The target is an SCP2 domain-containing protein from Archaea. Its site combines helical residues rich in aromatic side chains with a strand and neighbouring loops.

Target sequence: MKSYEILKGYVEKINKDENLKKETKGMKVFQFKNDLGESYYLQFKDDGSAELIMGEHASPTVVLTAKEEDLAAIIDGSMDGTKAFFMGKLKIKGDPFLAQKLVNVVKKLK

The starting design was a 75-residue helical minibinder: SNEEEEEEALRRLREEFKRLWNEFRRFFKEFMSDEGPSMTPEERREARRNFDEFMKELVEQFKKLVRRIREEARQ

Modelled complex:
Amino acid sequence: MKSYEILKGYVEKINKDENLKKETKGMKVFQFKNDLGESYYLQFKDDGSAELIMGEHASPTVVLTAKEEDLAAIIDGSMDGTKAFFMGKLKIKGDPFLAQKLVNVVKKLK
Amino acid sequence: SNEEEEEEALRRLREEFKRLWNEFRRFFKEFMSDEGPSMTPEERREARRNFDEFMKELVEQFKKLVRRIREEARQ
Repeated sequence: MKSYEILKGYVEKINKDENLKKETKGMKVFQFKNDLGESYYLQFKDDGSAELIMGEHASPTVVLTAKEEDLAAIIDGSMDGTKAFFMGKLKIKGDPFLAQKLVNVVKKLK
Repeated sequence: SNEEEEEEALRRLREEFKRLWNEFRRFFKEFMSDEGPSMTPEERREARRNFDEFMKELVEQFKKLVRRIREEARQ
């Protein structure tokens, strides 16, 4: 999973950066699903630190679904996530405020 | 006081909602413009549907947050 490996690197950066953790406080759970039957979720702790876990969370606050190649491109920034959403390449369910915050945090990690 | 905290929280939420609302409307306008991607008529209709659905969800989440703030203030 290329998308997972990219996001794993971002999680390491977030956990080492106290300023980023201030921005990620309260960002709960983001579930990712691809077209290959693979899923993983990004969970934020109360201090803003993040954990990336294989599988499905019981009660995610945001669910992001895309083809694996599109998901990897959105996460690494080569495809704009908002444009991908309008084009139907990225499906988002749940809290759009939190979805936008994740997009903003990912942009800072590039 | 709880009442002052409620009013300030609602004010901040309203401001964030307006900012996000305007940001998405601006992005969508650019997306649909000549500077956006080339689209077939069906792709343009789908993009408009996706935008409308997203904006409706944004309103629903805003309403949920308003209710939560008011419920917390009653306690």

On the target, the helices contribute T82, K83, F85, F86, M87, P96, F97, L98 and Q100, the strand K91, and the loops K28, G88, G94 and D95. Nothing here was measured: the structures were predicted, and every effect on binding was judged from how a model scored the interface.

## Step 1: F51→I

F51→I, in the binder's second helix, was inferior to the starting design by the score. Neither version could be placed reliably on the target, so the loss of aromatic surface could not be tied to any contact.

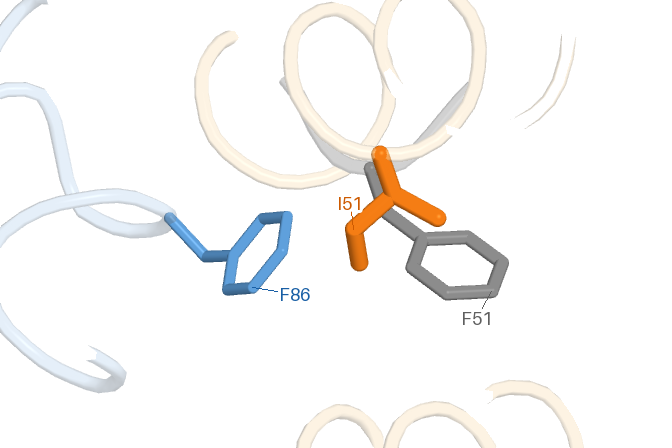
F51→I beside target F86, with the old side chain gray, the new one orange and the target blue. Here and below, any dashes link polar atoms that lie close in one sampled model; the discussion ignores those that don't recur across predictions.

## Step 2: F31→L

With F31→L in the first helix, computed binding stayed about level. Leucine kept the position hydrophobic, and the binding mode remained uncertain.

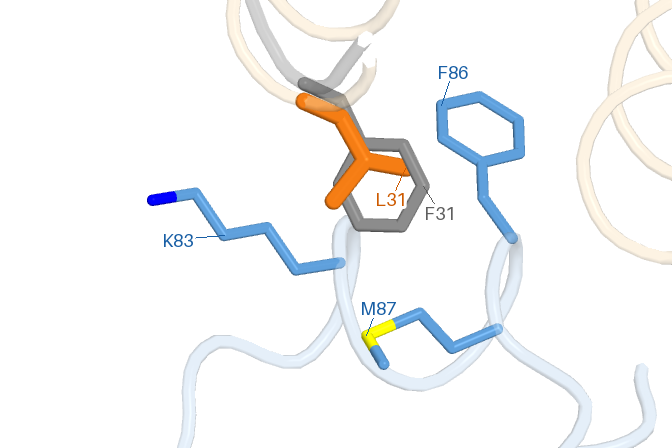
F31→L with target K83, F86 and M87.

## Step 3: F24→N and A47→L

Computed binding went down with F24→N and A47→L together. One made a first-helix position polar and the other added bulk to the second helix. With no dependable pose and both made at once, neither could be blamed individually.

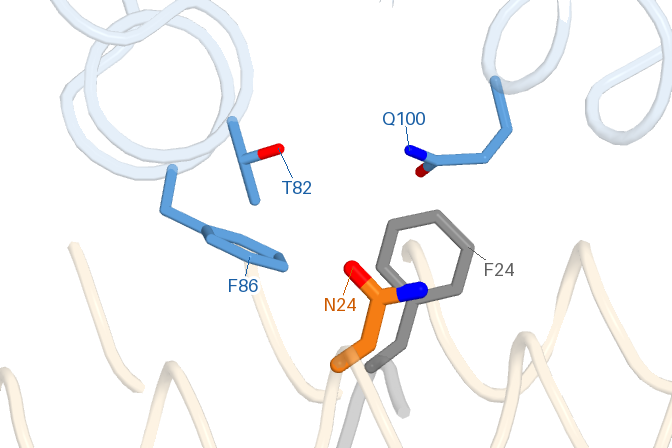
F24→N with target T82, F86 and Q100.

## Step 4: N50→W

N50→W was inferior by the score. A large indole replaced a small amide in the second helix and may have been hard to accommodate, though the placement was too uncertain to show it.

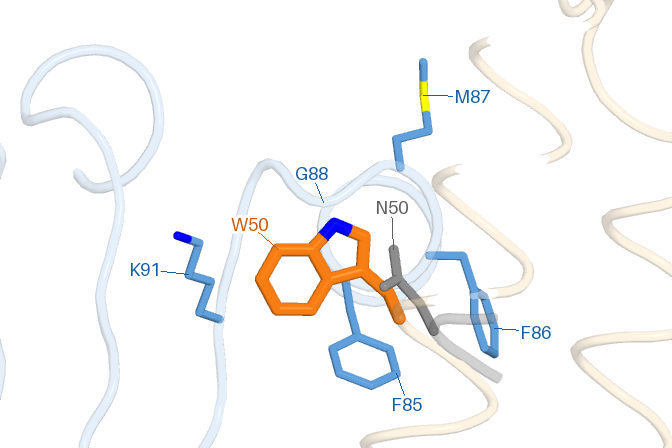
N50→W with target F85, F86, M87, G88 and K91.

## Step 5: E46→K

E46→K left computed binding essentially unchanged. Reversing this charge in the second helix did not settle the binder on the target.

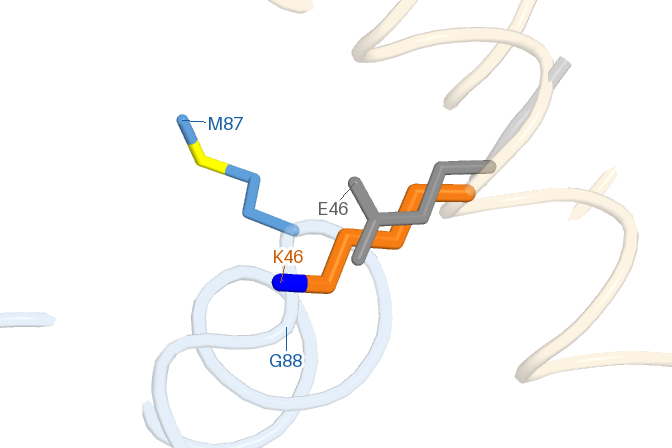
E46→K with target M87 and G88.

## Step 6: F62→L

The score barely moved for F62→L. This smaller hydrophobic residue, further along the second helix, still gave no trustworthy pose.

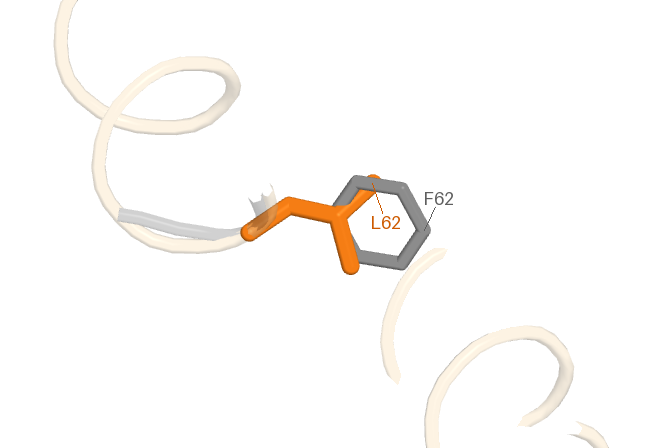
F62→L, with the old binder laid onto the new pose and no target residue close enough to draw.

## Step 7: F62→I

F62→I also scored about level with the start. Here the model did place the new side chain, against target F97, a reasonable partner for a branched hydrocarbon. That contact brought no clear advantage, and the starting sequence remained the working design.

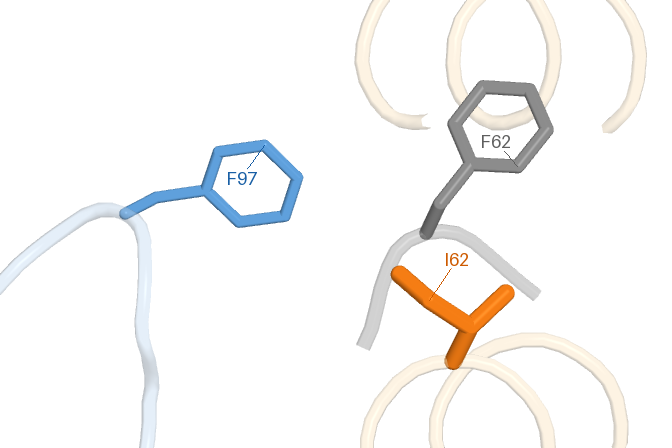
F62→I with target F97.

## Step 8: E16→Q

Computed binding held steady with E16→Q. The mutation removed a negative charge from the first helix at nearly constant size, and the pose stayed unresolved.

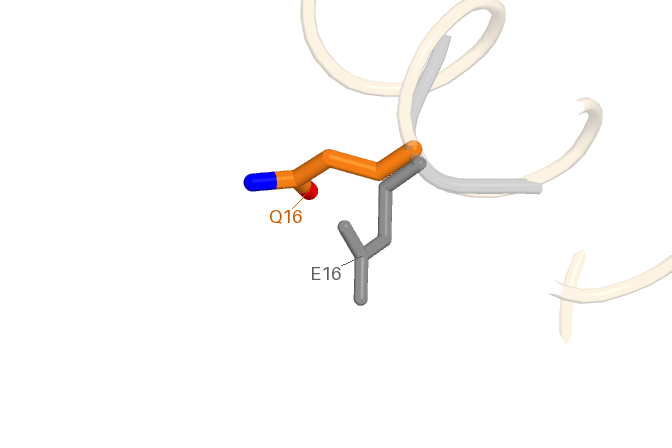
E16→Q, with the old binder laid onto the new pose and no target residue near enough to show.

## Step 9: E57→N

E57→N sent computed binding up sharply and gave the new working design. The binder now had a defined pose, yet N57, in the second helix, only grazed target P96, too little to explain the gain. Target D95 is next to that proline, so replacing a long acidic side chain with a short neutral one may have relieved repulsion. Without a reliable earlier pose, that remains an inference.

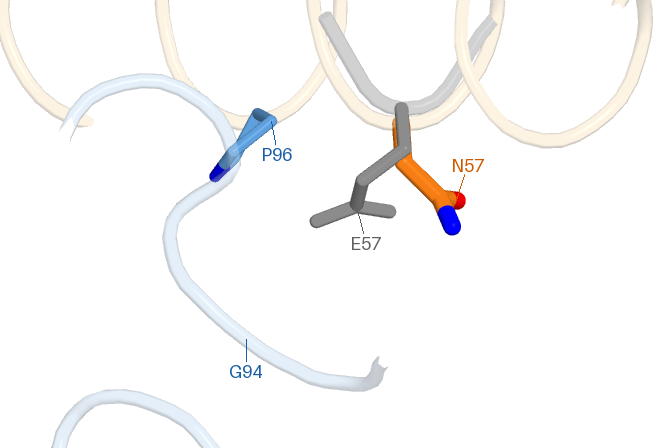
E57→N with target G94 and P96.

## Step 10: F24→P

F24→P was far inferior to the working design by the score. Binder F24 had rested against target T82, F85 and F86, and with proline the pose became uncertain again. Proline offers little of that packing surface and lacks the backbone NH a helix needs, so it probably both removed contacts and distorted the first helix. F24 was kept.

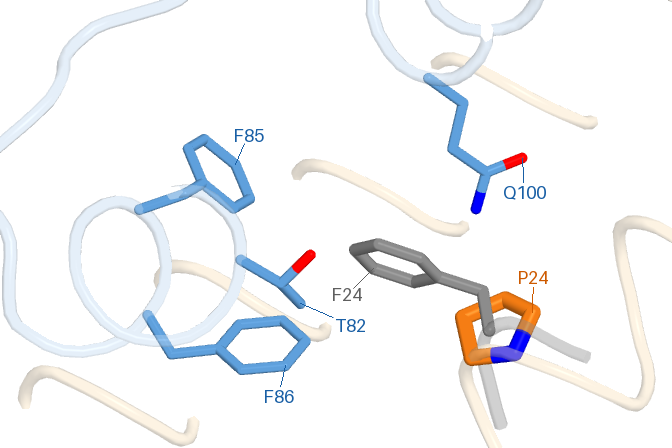
F24→P with target T82, F85, F86 and Q100.

## Step 11: L65→R

Computed binding went up with L65→R, which was carried forward. Leucine, late in the second helix, had lain against target F97. Arginine kept that contact and added a salt bridge to target D95, a good match for a side chain with a hydrocarbon stem and a positive tip.

The surroundings shifted too. Binder Q61 lost its hydrogen bond to target D95, while binder L13 reached target F97 and binder N57 formed a hydrogen bond to the backbone of target G94. The gain may reflect this whole rearrangement as well as the charge pair.

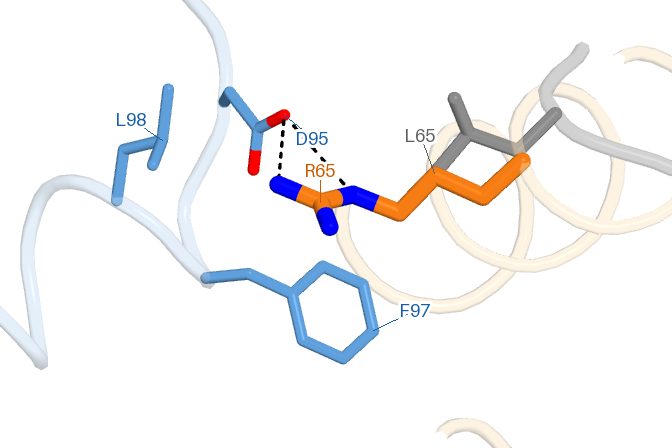
L65→R with target D95, F97 and L98.

## Step 12: F24→M and Q61→T

The pair F24→M and Q61→T was superior by the score, and both entered the working design. Methionine kept the packing against target T82 and F86 but gave up F85. Threonine, in the second helix, kept target P96 and F97 but no longer touched D95. Binder N57 meanwhile packed against target P96.

Both mutated residues thus touched less of the target. A flexible hydrophobic chain at 24 and a shorter one at 61 may have let the helices seat better, but neither was tried alone, so the credit cannot be divided.

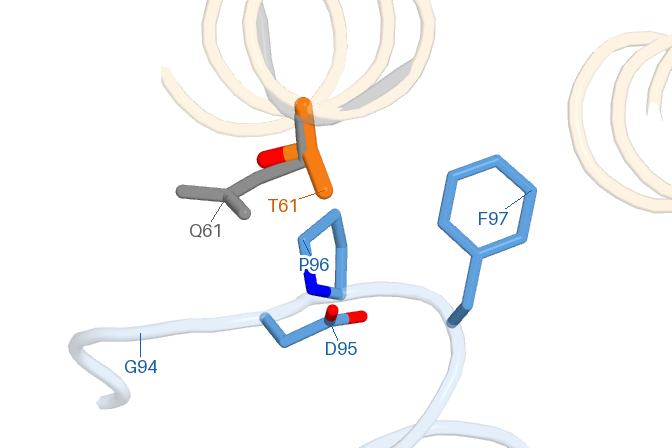
Q61→T with target G94, D95, P96 and F97.

## Step 13: E5→A and E42→G

E5→A with E42→G made no appreciable difference to computed binding and was not kept. These positions, early in the first and second helices, had no persistent contact with the target before or after, which fits the indifference to losing two acids.

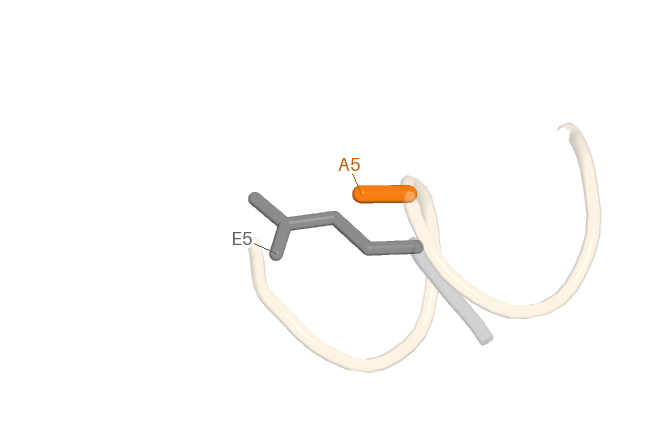
E5→A, with no target residue close enough to draw.

## Step 14: E46→L

E46→L was on a par with the working design by the score, and glutamate stayed. It had brushed target F86, M87, G88 and K91; leucine brushed the same residues except K91. Since lysine had also changed little, position 46 seemed too peripheral for its chemistry to matter much.

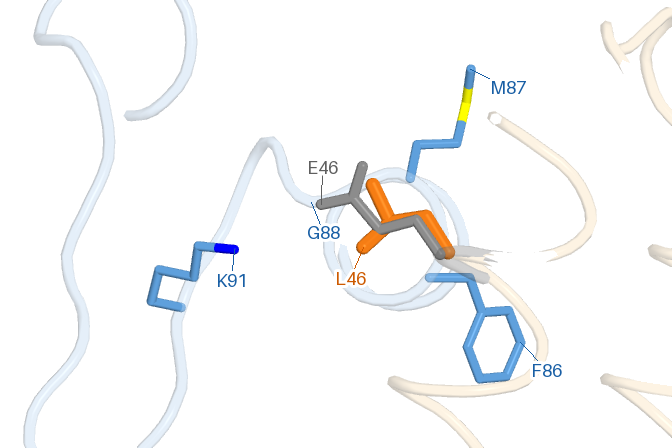
E46→L with target F86, M87, G88 and K91.

## Step 15: N50→T

For N50→T, computed binding was about the same, and the mutation was left behind. Asparagine had hydrogen-bonded to the backbone of target F85 and F86 and packed against F85. Threonine packed against both residues without those bonds, while binder A47 lost contact with target F86. Packing may have offset the lost bonds. Alongside the earlier drop with tryptophan, this suggested that compactness mattered more here than the amide itself.

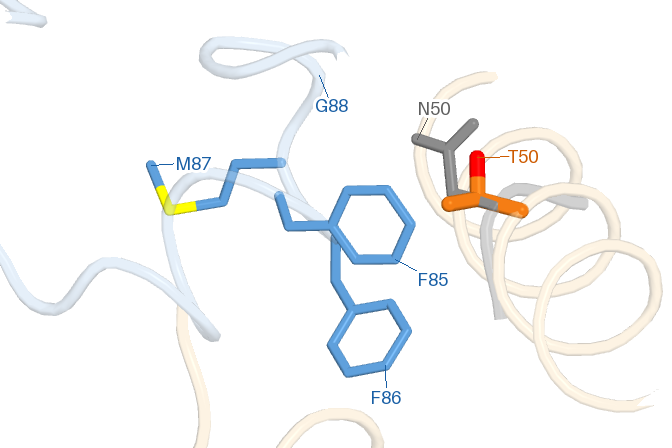
N50→T with target F85, F86, M87 and G88.

## Step 16: E16→D

E16→D left the score much as it was and was not adopted. The shorter acid still lay against target F97, although binder N57 lost its packing on target P96. As with glutamine earlier, the position showed no clear preference.

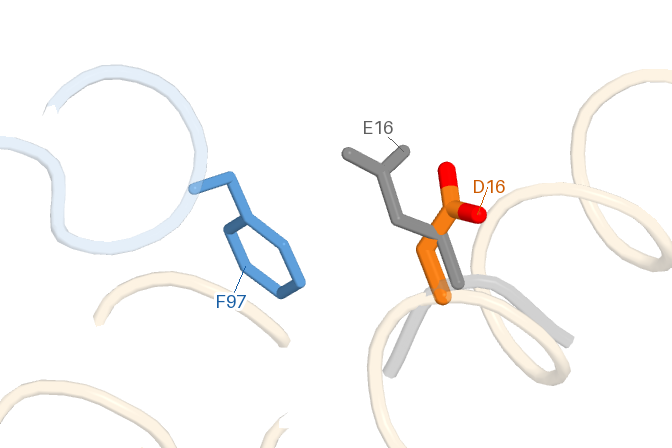
E16→D with target F97.

## What the target wants

The best design was that of step 12, carrying F24→M, E57→N, Q61→T and L65→R. It was far superior to the start by the score, and its interface was predicted with confidence.

Final sequence: SNEEEEEEALRRLREEFKRLWNEMRRFFKEFMSDEGPSMTPEERREARRNFDEFMKNLVETFKKRVRRIREEARQ

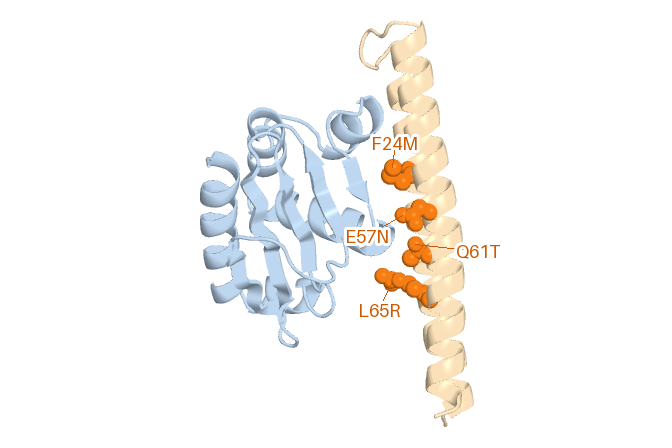
The final complex, with the target pale blue, the binder pale orange and the side chains that differ from the start as orange spheres.

The predictions favor hydrophobic cover for two aromatic patches. Around target F86, binder M24, F28, F31, A47 and F51 supplied it, with F27 on target T82. Around target P96 and F97, it came mainly from binder L13, F17, L20, F54, L58, T61 and F62. Many of these were never varied, so their roles rest on modelled contacts alone.

Among the polar positions, the predictions favor a short neutral amide at binder 57, beside target G94 and P96, and arginine at 65, pairing with target D95 while lying on F97. Binder 50 appears to need a compact residue, with asparagine and threonine about equal. Methionine at 24 and threonine at 61 are supported only as a pair, and binder 5, 16, 42 and 46 tolerated what was tried.

The predictions argue most strongly against proline at binder 24 and glutamate at 57. Tryptophan at 50, isoleucine at 51 and the combination of N24 with L47 were also disfavored, though before any pose was established. Binder R68 remained near the like charge of target K28, a possible repulsion that was never tested.